The target is a DUF1801 domain-containing protein from Azohydromonas.

Target sequence: MRRLSNSAALVDNWFDMLPPHQQATVRALHGAVLDAAPQLIPSVKWGNLAYLDGPAQLLSISTHKTHAQLQAARVLCAMLPPHGPGDEAADHPLARPLKCRYSQPVDEGQVARVVRACMQLRHEHEAPHPEES

Starting minibinder sequence: MTLLEKAEKFMKEYERVFDKLMKQGANKDDMRDFFYFFIRRSKEYKDIPEVKDFYNELKKKYQ

Computed backbone of the complex, before any changes:
């Protein structure tokens, strides 16, 4: 059967095809995501490294010229209140994508903050909440 | 190395990877998601007819 258990193969081939100068950073970023949320299943979606919780994609890593970027899924970002200058919501770990330059070490603490915020919003989204409004 | 020679190497490498993914059990949706990665990497070769033909062959193969 060819329809099951392919995400590991997709991820392995995705990494194998990364340019050499991106490898250390993207692998470190990947490891930090799974360290923070080991239940997430990595796969490839729309050409990016994606992290799934059941049917839902919660996070993705995209690669750019000078940095890799860890970004929460659009549905999670839409749960954040609108924010502007001086708004406390602007400090939220998901307010902006996390950028990791290939020239610098990955900040695993910041990765963990982003991942945990995604997992918290995922949990809150699933639970019925009578005060929600 | 000429642009055509780079494109030939690129196509051979991706053909090998797509064949490997099929042998490892990738389904149609998996192949399509990985195909977007190929599309981004192929932009350098957009003016080479052989790369365009290769794209169309892959598209047919994994429909």
């Amino acid at each position: 059967m060819r329809r099951l258990s392919n995400s590991a193969a997709l991820v392995d081939n995705w990494f194998d095809m990364l340019p050499p100068h991106q490898q250390a950073t993207v692998r470190a970023l990947h490891g930090a995501v799974l360290d923070a949320a080991p239940q997430l299943i990595p796969s490839v979606k729309w050409g990016n490294l994606a992290y799934l919780d059941g049917p839902a994609q919660l996070l993705s890593i995209s690669t750019h010229k000078t940095h890799a970027q860890l970004q929460a899924a659009r549905v999670l970002c839409a749960m954040l209140p609108p924010h502007g200058p001086g708004d406390e919501a602007a400090d939220h770990p998901l307010a902006r994508p996390l950028k990791c330059r290939y020239s610098q070490p990955v900040d695993e603490g910041q990765v963990a903050r982003v991942v945990r915020a995604c997992m918290q919003l995922r949990h809150e989204h699933e639970a019925p909440h009578p005060e929600e409004s | 190395m000429t642009l055509l020679e780079k494109a030939e190497k690129f196509m051979k490498e991706y053909e090998r990877v797509f064949d490997k993914l099929m042998k490892q059990g990738a389904n149609k949706d998996d192949m399509r998601d990985f195909f977007y990665f190929f599309i981004r990497r192929s932009k350098e070769y957009k003016d080479i007819p052989e790369v365009k033909d290769f794209y169309n062959e892959l598209k047919k193969k994994y429909q």

All structures and changes in binding described here were predicted by computation, and none was measured.

## Variant 1: Asp33→Gly

Asp33, in the binder's second helix, lay against target Val44 and Lys45, forming a salt bridge with the lysine and hydrogen bonds to the backbone of Trp46 and Gly47. With glycine in its place, the design was far superior by the score and became the baseline.

Gly33 kept only the main-chain hydrogen bond to target Gly47. Binder Asp30 also lost its hydrogen bond to target Asn6, and binder Arg40 stopped packing against Gly47. The contacts alone do not explain the gain, but where two backbones approach this closely, crowding and burying a carboxylate may cost more than its interactions repay.

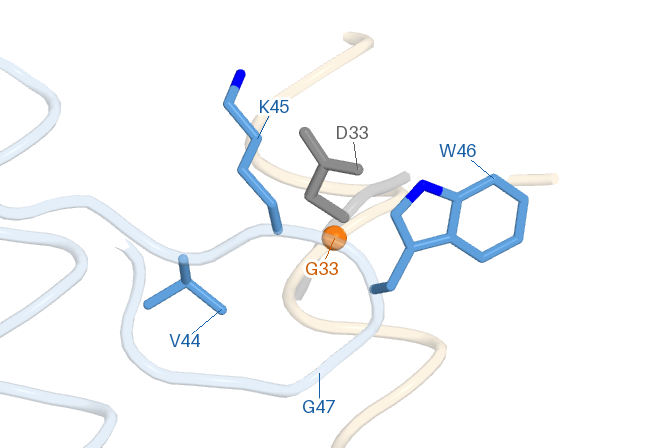
Binder Asp33→Gly beside target Val44, Lys45, Trp46 and Gly47, with the old side chain in gray, the new residue in orange and the target's residues in blue. Dashes in these pictures mark polar contacts in a single prediction; some don't hold up in repeat predictions, and the text doesn't count them.

## Variant 2: Arg40→Lys

Further along the second helix, binder Arg40 hydrogen-bonded to target Asn48 and the backbone of Trp46 and Gly47. Lysine proved superior by the score and was carried forward with Gly33 as the new baseline.

Lys40 took a different partner, bonding to both the backbone and the side chain of Thr63 in a target loop. The charge was unchanged, so geometry is the likely explanation: a compact ammonium group may fit between those oxygens better than a flat guanidinium.

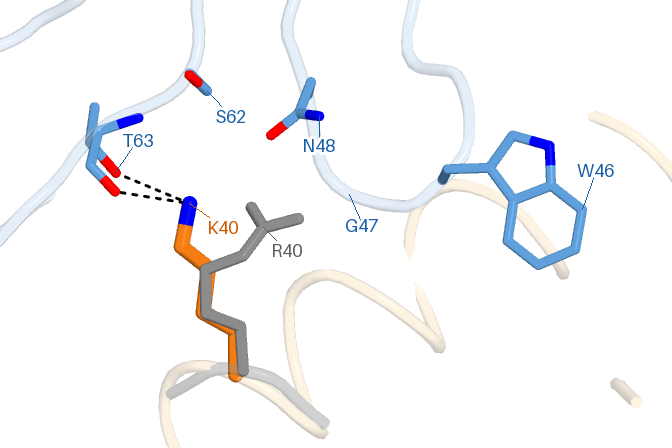
Binder Arg40→Lys with target Trp46, Gly47, Asn48, Ser62 and Thr63.

## Variant 3: Tyr36→Met

Binder Tyr36, on the second helix, rested against the target's loop residue Trp46. The methionine variant was far inferior by the score and was set aside.

It could not be placed reliably on the target, so its contacts are unknown. A flexible thioether may be a poor replacement for a flat side chain with a polar tip beside this tryptophan.

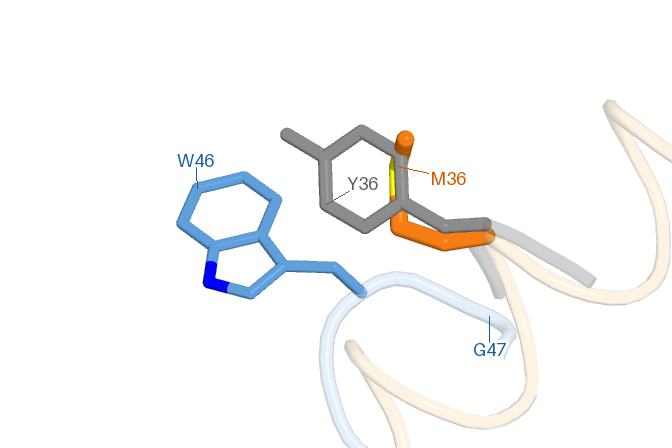
Binder Tyr36→Met near target Trp46 and Gly47.

## Variant 4: Asp30→Thr

Early in the second helix, binder Asp30 touched Leu10 of the target helix. By the score, threonine was far inferior, and the aspartate stayed.

No dependable model of the complex emerged. Aspartate is often favorable in a helix's first turn, whereas β-branched threonine fits less easily within a helix, so the cost may have involved the binder's own structure.

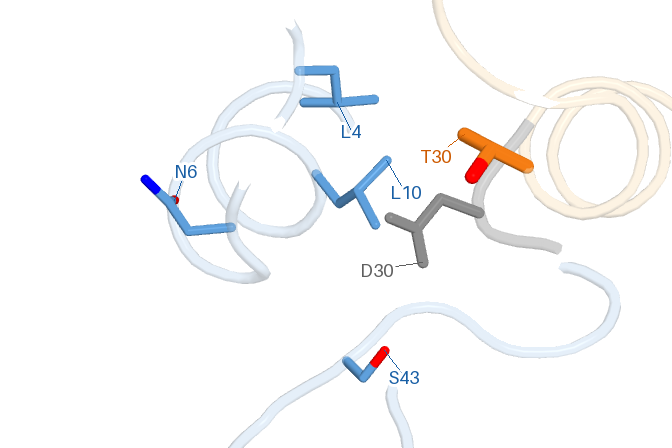
Binder Asp30→Thr with target Leu4, Asn6, Leu10 and Ser43.

## Variant 5: Phe37→Tyr

Phe37 reached from the binder's second helix in among target Trp14, Met17, Leu18 and Gly47. Adding a hydroxyl made the design far inferior by the score.

Tyr37 hydrogen-bonded to the backbone of target Trp14 and retained the old packing except with Leu18. Binder Lys20 and Leu21 both left target Asn13, and Leu21 met target Ala9. Accommodating the hydroxyl probably displaced the ring from a snug nonpolar site, and the new bond did not compensate.

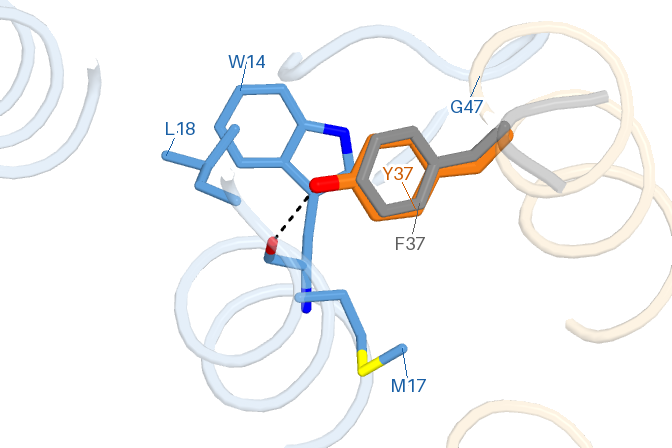
Binder Phe37→Tyr among target Trp14, Met17, Leu18 and Gly47.

## Variant 6: Val17→His

On the binder's first helix, Val17 sat against target Asn13 and Met17. Histidine here scored as far inferior to the baseline.

His17 touched target Asp16 and Met17, while Asn13 lost contact with both this position and binder Lys20. Binder Phe34 picked up target Met17 and Val44. The larger, more polar ring seems to have shifted the helices at a spot suited to a small hydrophobic residue.

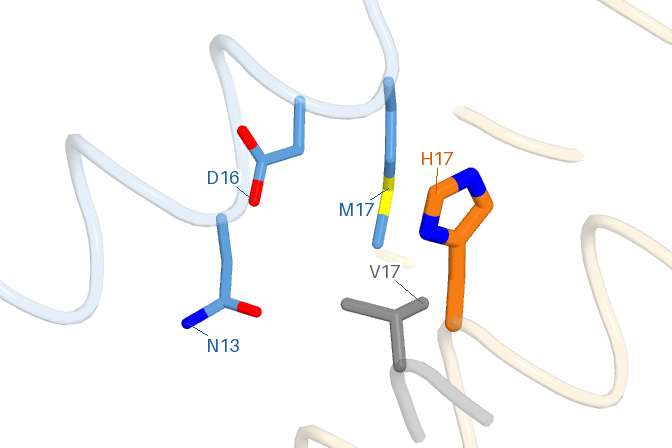
Binder Val17→His facing target Asn13, Asp16 and Met17.

## Variant 7: Tyr14→Leu

Binder Tyr14, also on the first helix, leaned on target Met17. The substitution to leucine was far inferior by the score.

The binder's position became uncertain. Aromatic rings pair well with methionine sulfur, and leucine's hydrophobicity may not have replaced that interaction or the ring's reach.

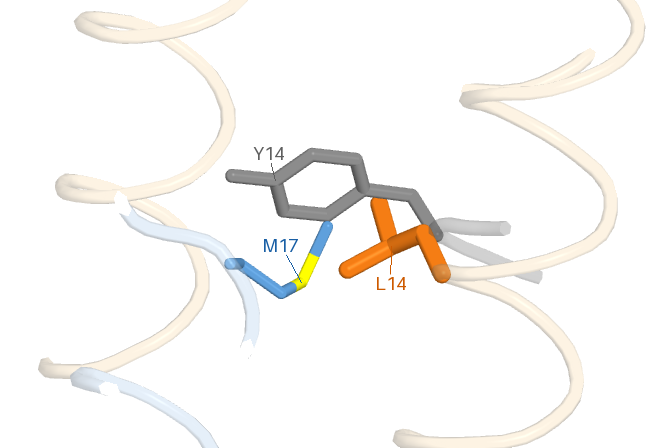
Binder Tyr14→Leu beside target Met17.

## Variant 8: Lys40→Ala

In the baseline, binder Lys40 donated hydrogen bonds to the backbone and side chain of target Thr63. Cutting it back to alanine gave a far inferior design by the score, so lysine was retained.

Ala40 made no consistent contact with the target. Since alanine suits helices well, the loss more likely reflected the missing bonds and charge than any harm to the fold.

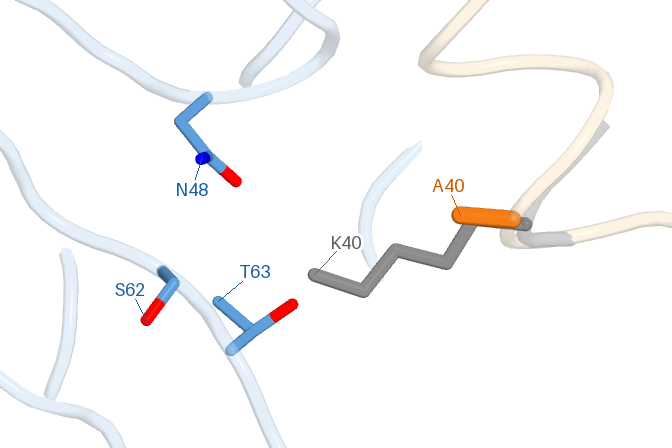
Binder Lys40→Ala with target Asn48, Ser62 and Thr63.

## Variant 9: Gln24→Ser

At the end of the first helix, binder Gln24 formed a hydrogen bond with target Asn13. Serine was about level by the score, and the baseline kept glutamine.

Ser24 only grazed target Asn6 and Ala9, and binder Lys20 came away from target Asn13. Neither lost interaction appears to have been worth much, perhaps because water competes for polar groups at the rim of an interface.

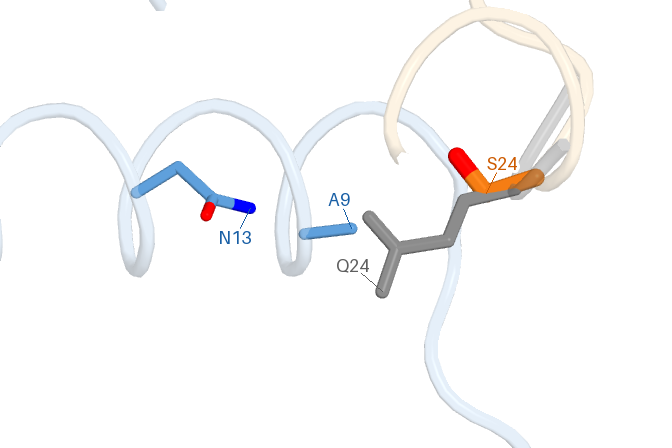
Binder Gln24→Ser near target Ala9 and Asn13.

## Variant 10: Tyr14→Val

This substitution put valine in place of the binder tyrosine that lay against target Met17. The result was far inferior by the score.

As with leucine, the prediction settled on no clear binding arrangement. The two aliphatic replacements together suggest that the ring's size or aromatic character mattered, whether for covering the methionine or for supporting the binder's fold.

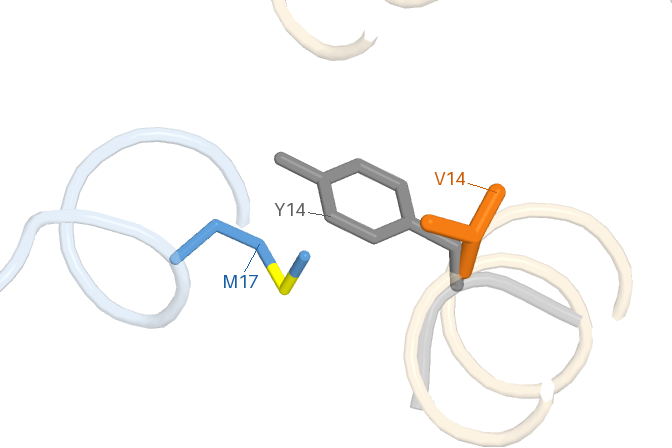
Binder Tyr14→Val next to target Met17.

## Variant 11: Glu13→Phe

Binder Glu13, on the first helix, made only glancing contact with target Met17. Phenylalanine left the design far inferior by the score.

Phe13 did pack against that methionine. Binder Lys20 also gained a salt bridge to target Asp16, and binder Phe34 reached target Met17 and Val44. However, binder Val17 lost target Asn13, and binder Leu21 lost target Leu10. The added contacts may have come at the price of unseating the first helix.

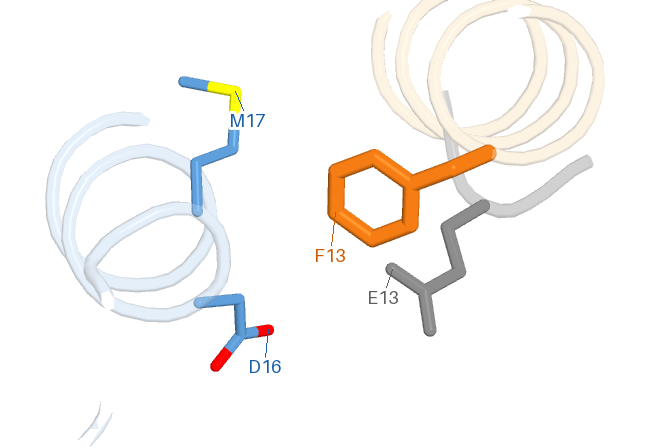
Binder Glu13→Phe with target Asp16 and Met17.

## Variant 12: Asp30→Tyr

Binder Asp30, whose packing partner was target Leu10, was exchanged for tyrosine. This variant was far inferior to the baseline by the score.

The modelled complex was too uncertain to assign contacts. A leucine neighbor might seem to invite a less polar residue, but neither threonine nor tyrosine served, which suggests a role for aspartate's charge or compact shape near the start of the helix.

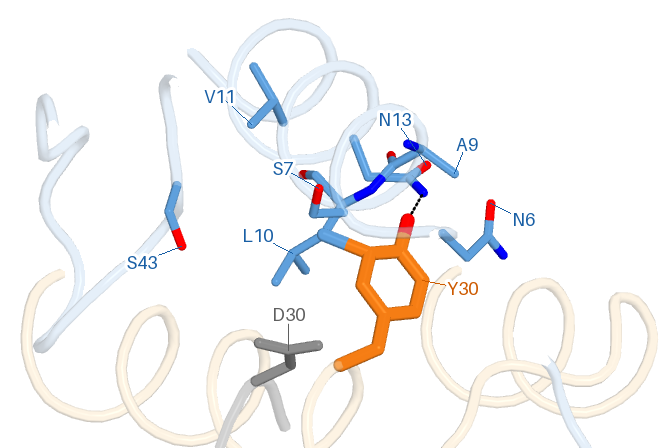
Binder Asp30→Tyr with nearby target residues including Asn6, Leu10, Asn13 and Ser43.

## Variant 13: Asn27→Tyr

Asn27 lay in the loop between the binder's first two helices and had no persistent contact with the target. By the score, the tyrosine variant was far inferior.

It had no trustworthy placement, so contacts cannot explain the result. Asparagine readily adopts turn conformations and caps helices, and it may have helped hold the two binding helices in position.

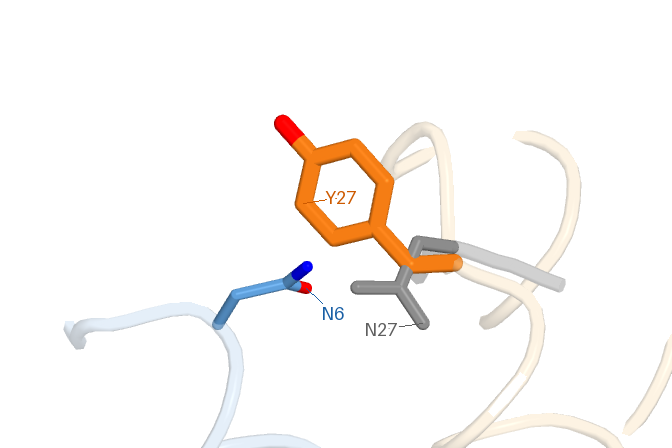
Binder Asn27→Tyr near target Asn6, with the variant superimposed on the baseline's pose.

## Variant 14: Tyr36→Gln

Glutamine replaced the ring of binder Tyr36, which had rested on target Trp46. The variant was inferior by the score, though less severely than with methionine.

Gln36 still lay against that tryptophan and added a hydrogen bond to its backbone, while binder Lys20 lost touch with target Asn13. A planar, polar amide may reproduce part of what tyrosine offers, with less surface to lay against the indole.

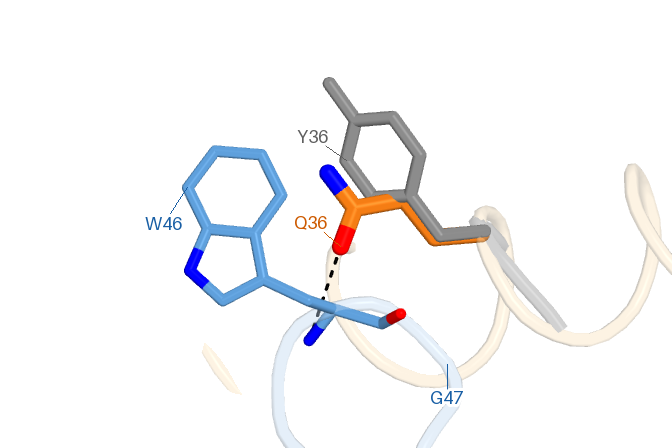
Binder Tyr36→Gln beside target Trp46 and Gly47.

## Variant 15: Gln24→Asn

Binder Gln24, hydrogen-bonded to target Asn13, was shortened by one methylene. The score was essentially unchanged, and the substitution was not adopted.

Like serine, Asn24 merely brushed target Asn6 and Ala9, and the contact between binder Lys20 and target Asn13 disappeared. This supports the inference that the glutamine's hydrogen bond was dispensable.

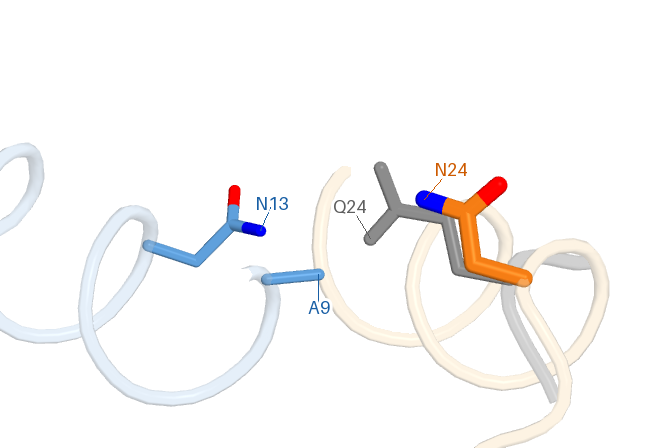
Binder Gln24→Asn with target Ala9 and Asn13.

## Variant 16: Phe37→Glu

Here glutamate took the place of binder Phe37, which contacted target Trp14, Met17, Leu18 and Gly47. It came out far inferior by the score.

Glu37 retained target Trp14 and Gly47 but lost Met17 and Leu18, and binder Lys20 parted from target Asn13. The variant probably paid both for lost hydrophobic packing and for stripping water from a charge in nonpolar surroundings.

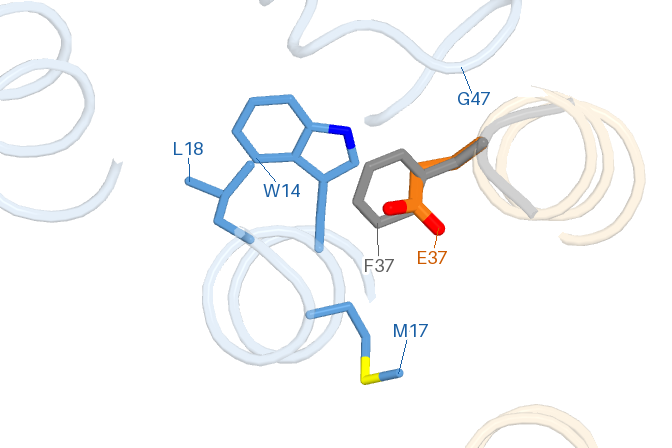
Binder Phe37→Glu among target Trp14, Met17, Leu18 and Gly47.

## Variant 17: Phe37→Ile

The same binder phenylalanine, set among target Trp14, Met17, Leu18 and Gly47, was changed to isoleucine. The score placed this variant as far inferior.

Ile37 reached only target Met17 and Gly47. Binder Phe34 gained target Val44, while binder Leu21 lost target Leu10. Hydrophobicity alone was apparently insufficient. Tyrosine, glutamate and isoleucine all gave up target Leu18, suggesting that this site selects for the length and shape of a plain phenyl ring.

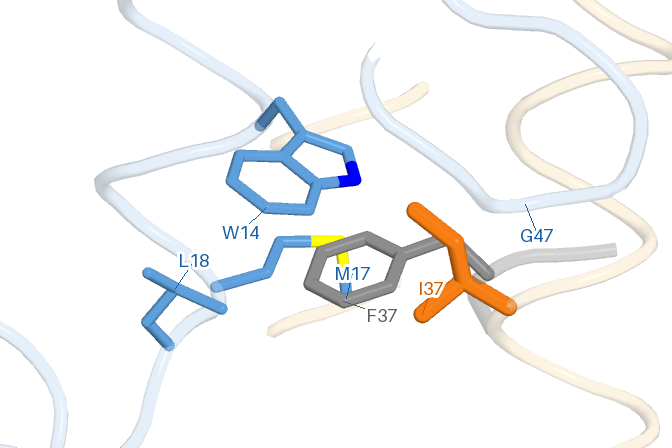
Binder Phe37→Ile with target Trp14, Met17, Leu18 and Gly47.

## The resulting design

The best design overall carried Asp33→Gly + Arg40→Lys. It was far superior to the start by the score, and its interface was predicted with confidence.

Final sequence: MTLLEKAEKFMKEYERVFDKLMKQGANKDDMRGFFYFFIKRSKEYKDIPEVKDFYNELKKKYQ

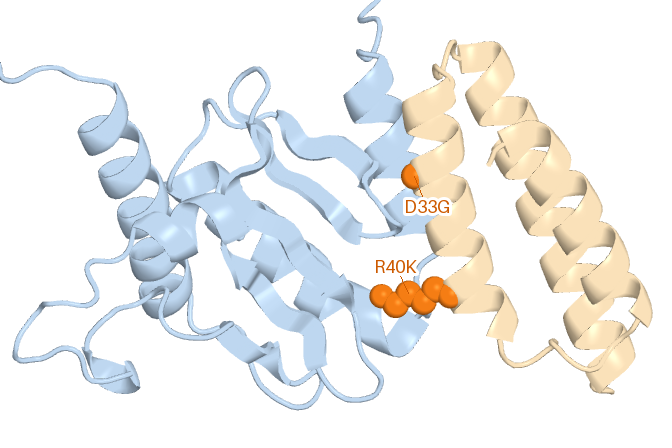
The whole final complex, with the target in pale blue, the binder in pale orange and the side chains that differ from the start as orange spheres.

## What this target wants from a binder

The predictions favor hydrophobic cover for the target helix bearing Leu10, Asn13, Trp14 and Met17. On the binder, that means phenylalanine at 37, reaching as far as target Leu18, tyrosine at 14 against target Met17, and a compact valine at 17. Binder Leu21 and Phe34 completed this surface in the model, flanked by hydrogen bonds from binder Gly25 to target Asn6 and from binder Arg41 to the backbone of target Met17, although these positions were not varied.

Along the target's loops, the predictions favor glycine at binder position 33, whose backbone bonds to target Gly47, tyrosine at 36 against target Trp46, and lysine at 40 to reach target Thr63. They also favor keeping binder Asn27 and Asp30, possibly for structural reasons, whereas position 24 accepted glutamine, serine and asparagine about equally.

For predicted binding, the choices to avoid on the binder are aspartate at 33, a polar or branched replacement at 37, loss of the rings at 14 and 36, truncation at 40, and bulky rings at 13, 17, 27 or 30. New contacts brought no net benefit in the variants where the existing hydrophobic packing shifted to accommodate them.